Researcher: A lone histidine sits among the largely hydrophobic strands of this site on deoxyuridine 5'-triphosphate nucleotidohydrolase, from a TACK group archaeon. We begin with the target and a 64-residue minibinder.

Target: MIITGMKAYRMGIVENLISPELQIQPAGIELTLNSVWRFMSSGTIDFTNKHRVIPNAEQIPFDDEGKVHLERGAYKIVYNEIVKMPKNMIAIGLPRSSLLRCGATIHTALWDPGYIGRSESLLYVYNEHGITLYRNARIIQLIFIELEEEPHKTYEGRYQKENIDLS

Starting binder: RRFGNLSDENIRKLAEIFMNKYEGLDTEEIYFLAAQLLQHFPEDDRARLSALIEDEIEEREAKQ

The predicted pose of the binder on its target:
């Protein structure tokens, strides 16, 4: 069952909203931009994660006006909000239409049951003229879907409680 | 499989949410976004969801 944004909020699935009035949508909750990061090294992906290497990243600071201009390319972004997924739910993310109309989008994984963290997404800027993003820009809307039963596995991966201590 | 198949009701609701959120985008943009959405789902869910999205795109184009 897909639940409403208000129900997800009352259940405590998403914490640290900048503005519940703006971010709680009929069908979900929006996440806001905390930080943008440039990839600084190569990565490695394998079958068992035995050789997995996640790239280093360097933060691109917002300017005095609280904005950053990004050229065409790939970036890691971190959201302000903390997501605490129930063990019987998944979430999917839909990027804002305004982001797409600026020639950029979000590529993200599915939010697994039991995941807890301040989430990250891959931002790709396709627009050759770039994009300007403000601190706390609304980026993505999460849709929350109840599973019929609790899965045999819940999230116990490397990224559990990721970025929670960022300020 | 990480989760069970979604009900027909959930599939219809998800298709509705998707198509309403991206109202005003052209057909190519909607297909691109649909491909990104569909990759999250098992085969049966993907087939049902893609069919509803395609039907809505065709319905909107017929009204132009």
């Amino acid at each position: 069952m897909i639940i409403t944004g208000m129900k997800a909020y009352r259940m405590g699935i998403v914490e640290n909203l900048i503005s519940p009035e703006l971010q709680i949508q009929p069908a979900g909750i929006e996440l806001t931009l905390n930080s943008v990061w440039r990839f600084m090294s190569s990565g490695t992906i394998d079958f068992t994660n035995k050789h997995r290497v996640i790239p280093n990243a360097e933060q691109i600071p917002f300017d005095d006006e609280g904005k950053v201009h990004l050229e065409r390319g790939a970036y890691k972004i971190v959201y302000n909000e903390i997501v605490k997924m129930p063990k019987n739910m998944i979430a999917i993310g839909l990027p804002r239409s305004s982001l797409l109309r600026c020639g950029a989008t979000i590529h993200t994984a599915l939010w697994d049951p039991g995941y807890i963290g301040r989430s990250e997404s891959l931002l790709y800027v396709y627009n050759e003229h770039g994009i300007t993003l403000y601190r706390n820009a609304r980026i993505i809307q999460l849709i929350f879907i109840e599973l019929e039963e609790e899965p045999h596995k819940t999230y116990e991966g490397r990224y559990q409680k990721e970025n929670i201590d960022l300020s | 499989r990480r989760f069970g198949n979604l009900s027909d009701e959930n599939i219809r609701k998800l298709a509705e949410i998707f198509m309403n959120k991206y109202e005003g985008l052209d057909t190519e943009e909607i297909y691109f976004l649909a491909a990104q959405l569909l990759q999250h789902f098992p085969e049966d869910d993907r087939a049902r969801l893609s069919a509803l999205i395609e039907d809505e795109i065709e319905e909107r184009e017929a009204k132009q």

Taking this binder as the first parent, what does Phe3Leu + Tyr22Phe do?

Modeller: Every structure and outcome here comes from prediction rather than measurement. This mutant is predicted to impair binding severely, and has no reliable pose. In the parent, binder Phe3 covers target Ile90, Leu110 and Leu147, while binder Tyr22 hydrogen-bonds to the backbone of target Pro95. Leucine offers less surface and phenylalanine lacks the hydroxyl, so either loss could matter.

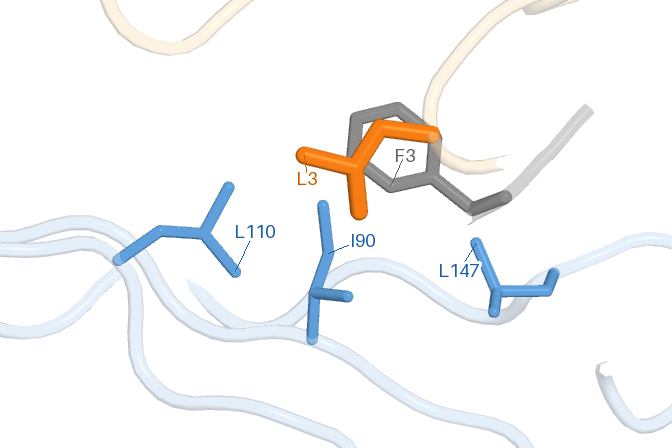
Phe3Leu laid onto the parent's pose near target Ile90, Leu110 and Leu147, with the old side chain gray, the new one orange and target residues blue. The close-ups each come from a single predicted structure, whose polar contacts are dashed; the text follows the consensus of the predictions, so the two can differ.

Researcher: What about Leu25Lys + Leu33Trp?

Modeller: That is computed to be highly unfavorable, with no dependable placement of the binder. The parent's Leu25 rests against target Arg101, and its Leu33 against target Leu100. Lysine may put like charges together, and tryptophan may be too bulky.

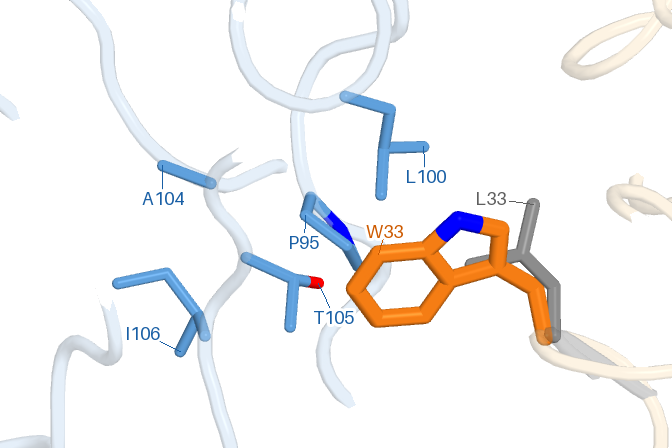
Leu33Trp laid onto the parent's pose, with target Pro95, Leu100, Ala104, Thr105 and Ile106.

Researcher: And Phe18Glu + His40Gln?

Modeller: Binding is predicted to diminish sharply, and the pose is uncertain. Binder Phe18 only grazes target Leu94 in the parent, while binder His40 lies on target Ala109 and Leu110. A charge beside the leucine could be costly, as could a flexible amide replacing the ring.

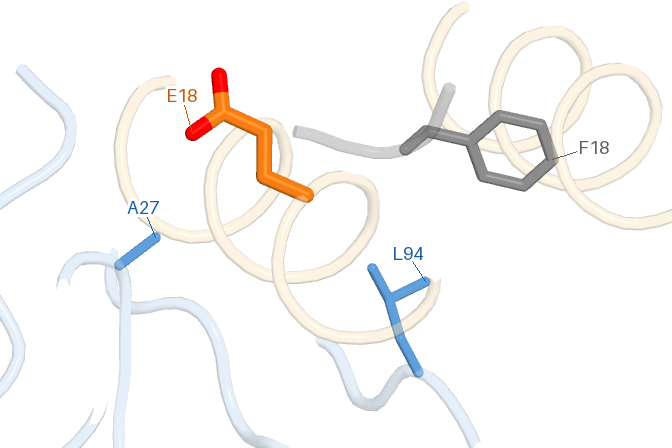
Phe18Glu laid onto the parent's pose, with target Ala27 and Leu94.

Researcher: How does Lys21His + Gly24Asp fare?

Modeller: It is predicted to improve binding, and becomes the parent. Like the lysine, His21 in the binder's first helix touches target Leu94 and hydrogen-bonds to target Gln141, but it adds hydrogen bonds to the target backbone at Leu94 and Pro95. In the following binder loop, Asp24 makes a backbone hydrogen bond with target Arg101, which glycine scarcely reached. Either gain may contribute.

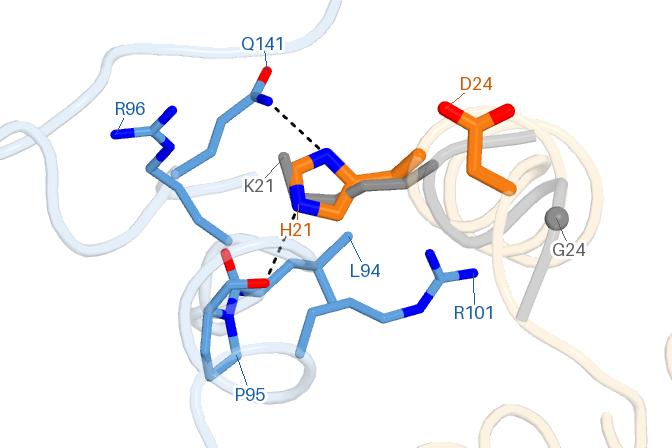
Lys21His + Gly24Asp, with target Leu94, Pro95, Arg96, Arg101 and Gln141.

Researcher: What happens with Tyr22Ser + Glu29Tyr?

Modeller: The pair is computed to be strongly unfavorable. Serine loses the tyrosine's contacts with target Leu94, Pro95 and Ser97, presumably because it is too short. Tyr29, in the binder's second helix, still touches target Leu100 but cannot keep the glutamate's salt bridge to target Arg101.

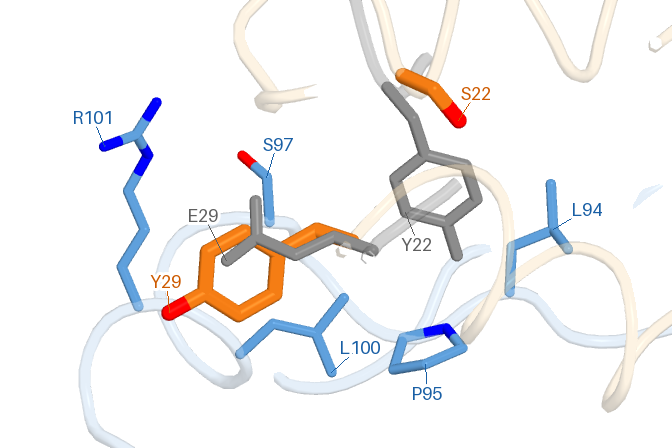
Tyr22Ser + Glu29Tyr, with target Leu94, Pro95, Ser97, Leu100 and Arg101.

Researcher: What does Asn10Thr + Lys13Asp give?

Modeller: A predicted boost to binding, so both mutations carry forward. In the binder's first helix, Thr10 keeps a hydrogen bond to the backbone of target Met1 and trades the one to target Ile2 for packing, which may suit its methyl group. Binder Asp13 has less contact with that isoleucine than lysine had. These contacts don't clearly explain the gain.

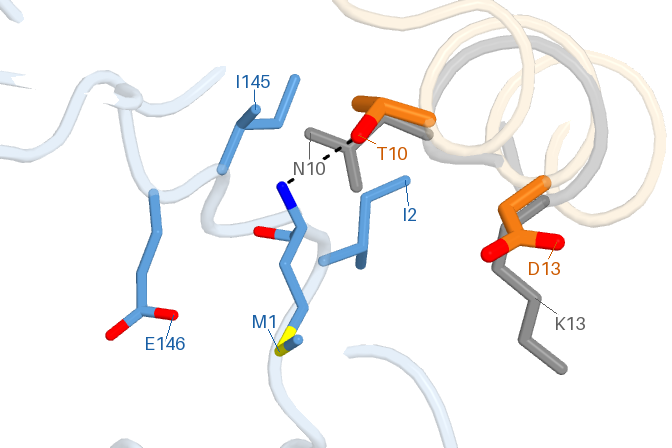
Asn10Thr + Lys13Asp, with target Met1, Ile2, Ile145 and Glu146.

Researcher: And Phe3Asp + Ile17Met + Asp24Pro?

Modeller: Together they are predicted to impair binding greatly, leaving no trustworthy pose. Aspartate puts a charge where binder Phe3 meets a hydrophobic patch. Methionine replaces a branched side chain fitted against target Ile2, Ala27 and Ile143. Proline restricts the loop where binder Asp24 hydrogen-bonds to target Ser97 and Arg101. Any of these could be responsible.

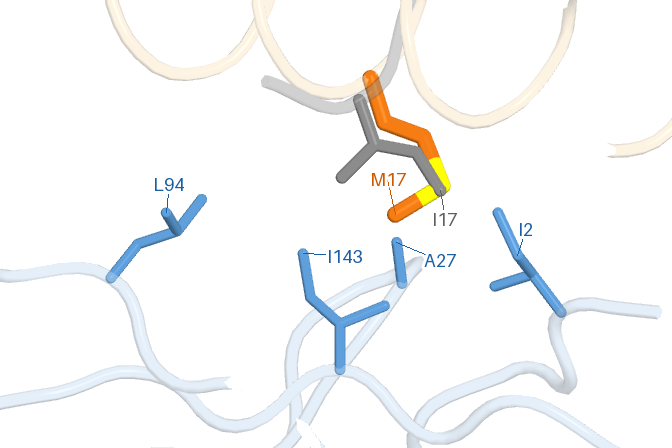
Ile17Met, with target Ile2, Ala27, Leu94 and Ile143.

Researcher: What about Tyr22Trp + Glu29Leu?

Modeller: This mutant is computed to be unfavorable. Binder Trp22 keeps the hydrogen bond to target Pro95 and packs against target Leu94, Ser97 and Leu100. Binder Leu29 gives up the glutamate's contacts with target Leu100 and Arg101. The lost salt bridge or the larger ring might account for it.

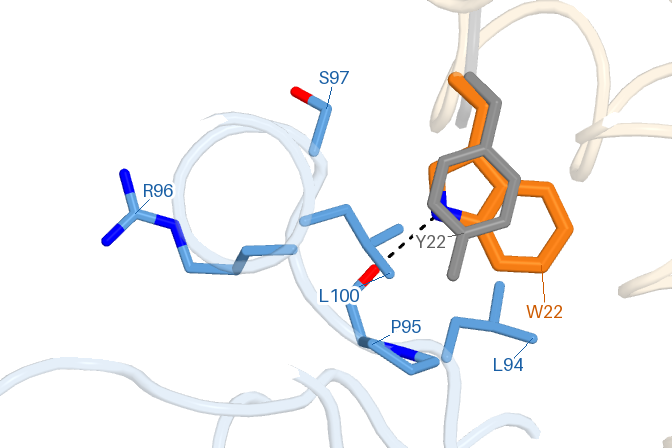
Tyr22Trp, with target Leu94, Pro95, Arg96, Ser97 and Leu100.

Researcher: How about Leu14Ile + Leu25His?

Modeller: Binding is predicted to diminish a great deal. Binder residue 14 exchanges target Ile92 for Ile145. Binder His25 hydrogen-bonds to target Ser97 but loses the leucine's contact with target Arg101. Nearby, binder His21 loses a hydrogen bond and Tyr22 some packing, suggesting that the leucines help seat their neighbors.

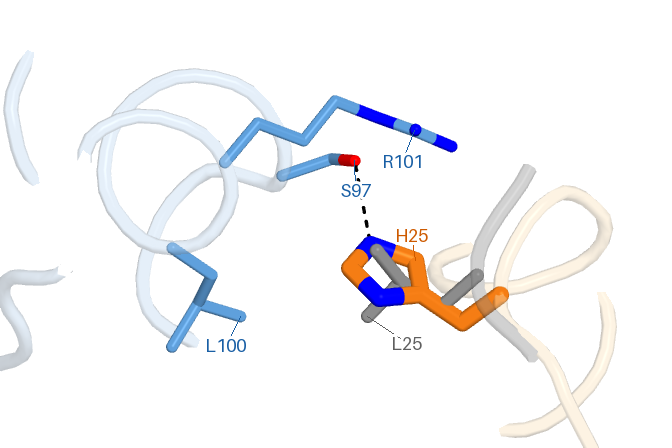
Leu25His, with target Ser97, Leu100 and Arg101.

Researcher: What comes of Phe32Ala + Leu33Glu + Gln36Lys?

Modeller: This set in the binder's second helix is computed to be favorable, giving a new parent. Gln36 hydrogen-bonded to target His107, the site's lone histidine. Lys36 still lies against it, but bonds to target Thr105 and the backbone of target Ile106, plausibly thanks to its reach. Binder Glu33 keeps the leucine's contact with target Leu100, while Ala32 relinquishes target Leu100 and Thr105. Binder Glu29 loses its salt bridge, which therefore seems dispensable here. No single mutation can take the credit.

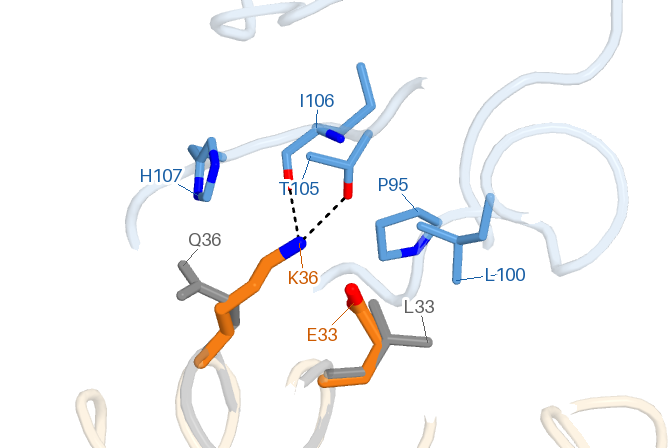
Gln36Lys + Leu33Glu, with target Pro95, Leu100, Thr105, Ile106 and His107.

Researcher: And Gly4Phe + Glu16Gln + Tyr22Trp?

Modeller: That combination is predicted to impair binding. Binder Phe4 reaches target Ile90 and Leu110, but its neighbor Phe3 loses target Ile90 and Leu147, as though the rings compete. Binder Trp22 only brushes target Leu94, without tyrosine's hydrogen bond. Binder residue 16 makes no lasting contact in either form.

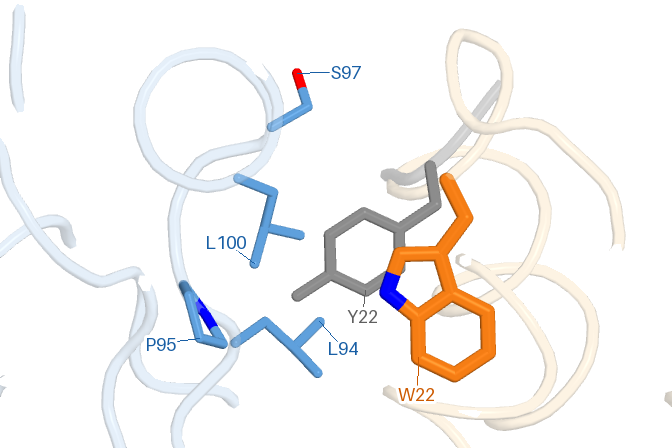
Tyr22Trp, with target Leu94, Pro95, Ser97 and Leu100.

Researcher: What does Tyr22Trp + His40Leu do?

Modeller: It is computed to be unfavorable. Binder Leu40 covers target Ala109 and Leu110 as histidine did, whereas Trp22 has no stable hold on the target. That points tentatively to the tryptophan.

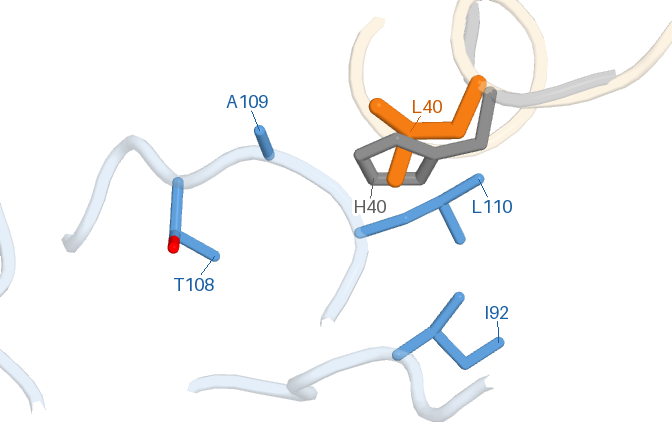
His40Leu, with target Ile92, Thr108, Ala109 and Leu110.

Researcher: And Glu29Met + His40Leu?

Modeller: Predicted binding is essentially unchanged, so the parent stays. Binder Met29 adds a contact with target Leu100, and Leu40 shifts from target Leu110 to Ile92 while keeping Ala109. The added hydrophobic side chains bring no evident net benefit.

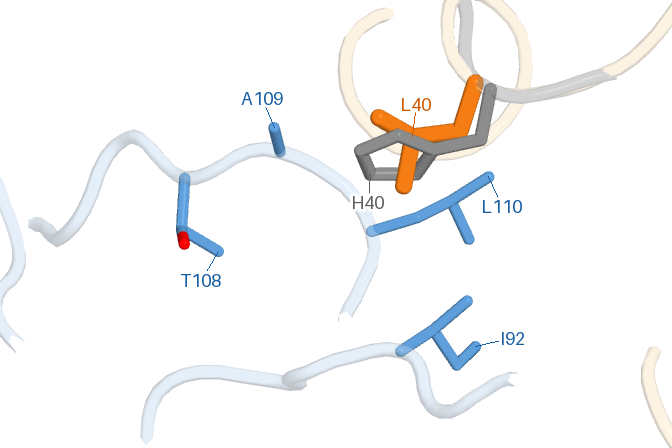
His40Leu, with target Ile92, Thr108, Ala109 and Leu110.

Researcher: How does Tyr22Arg + Lys36Arg fare?

Modeller: It is predicted to diminish binding drastically, with no credible pose. Arginine replaces binder Tyr22's ring with a flexible, charged side chain beside target Leu94 and Leu100. At binder position 36 it keeps the charge, but its broader tip may not reproduce lysine's hydrogen bonds. The two effects can't be separated.

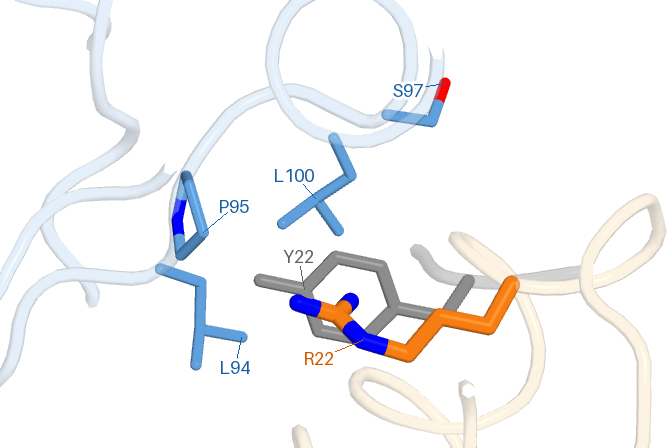
Tyr22Arg, with target Leu94, Pro95, Ser97 and Leu100.

Researcher: What about Glu16Gln + His40Leu?

Modeller: The pair is computed to be about neutral and is not kept. Binder residue 16 stays clear of the target, while Leu40 touches target Ile92 as well as Ala109 and Leu110. Leucine appears tolerated here, which strengthens the case against tryptophan in Tyr22Trp + His40Leu.

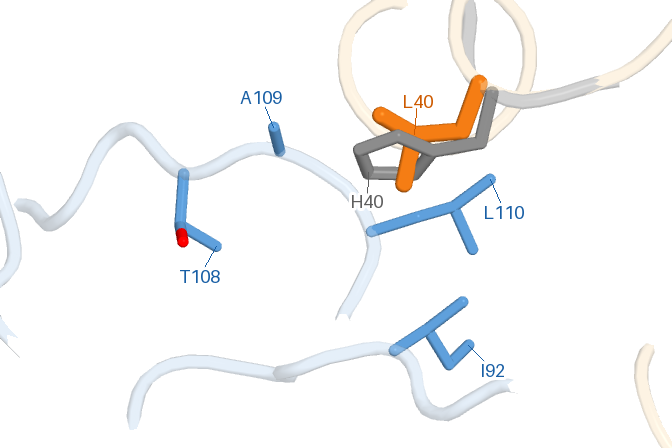
His40Leu, with target Ile92, Thr108, Ala109 and Leu110.

Researcher: What happens with Tyr22Trp + Ala47Arg?

Modeller: Binding is predicted to be impaired. Residue 47, in the binder's third helix, has no steady target contact before or after, and Trp22 reproduces tyrosine's contacts, including the hydrogen bond. The contacts don't explain this result, though tryptophan may fit less comfortably even when it reaches the same partners.

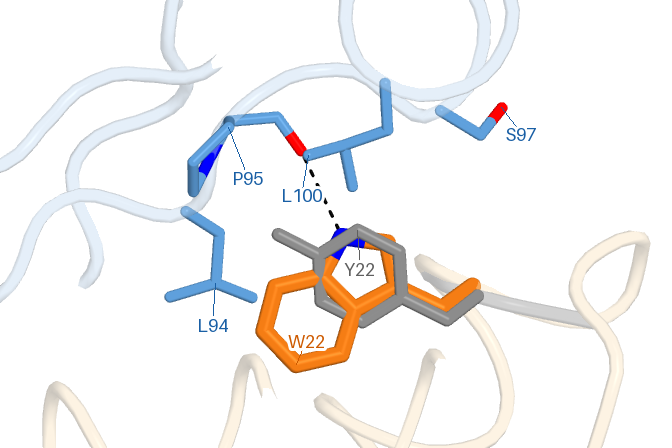
Tyr22Trp, with target Leu94, Pro95, Ser97 and Leu100.

Researcher: And Gly4Phe + Tyr22Trp?

Modeller: This is computed to be unfavorable. Binder Phe4 takes up target Ile90, Leu110 and Leu147, but Phe3 again loses two of them, so one ring largely substitutes for the other. Binder Trp22 retains only a glancing contact with target Leu94.

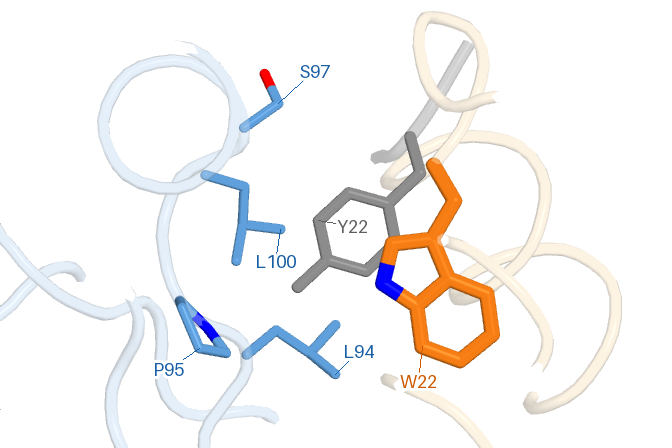
Tyr22Trp, with target Leu94, Pro95, Ser97 and Leu100.

Researcher: Which design comes out best?

Modeller: The one carrying Asn10Thr + Lys13Asp + Lys21His + Gly24Asp + Phe32Ala + Leu33Glu + Gln36Lys. It is predicted to improve binding greatly over the start, with a confidently modelled interface.

Final binder: RRFGNLSDETIRDLAEIFMNHYEDLDTEEIYAEAAKLLQHFPEDDRARLSALIEDEIEEREAKQ

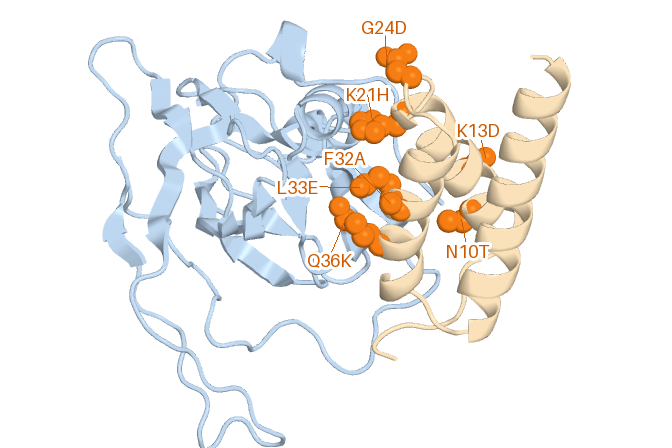
The final complex, with the target pale blue, the binder pale orange and side chains that differ from the start as orange spheres.

Researcher: So what does this target want from a binder?

Modeller: The predictions favor hydrophobic packing combined with hydrogen bonds to exposed target backbone. Binder Phe3 covers target Ile90, Leu110 and Leu147. Binder Leu14, Ile17 and Leu37 share the surface formed by target Ile2, Ala27, Ile92 and Ile143, and binder Leu25 lies against target Ser97, Leu100 and Arg101. Binder position 40 accepts histidine or leucine.

Among the polar contacts, binder His21 and Tyr22 engage the target backbone at Leu94 and Pro95, Thr10 bonds to target Met1, and Lys36 to target Thr105 and Ile106. Binder Asp24 and Arg2 add links to target Arg101 and Asp112, respectively.

The predictions argue most consistently against replacing binder Tyr22, since every such mutant fares worse. They also discourage a second aromatic ring beside binder Phe3, and smaller or more polar substitutes for binder Phe3, Phe18 and Leu25. Mutations always come in groups here, so these preferences remain inferences.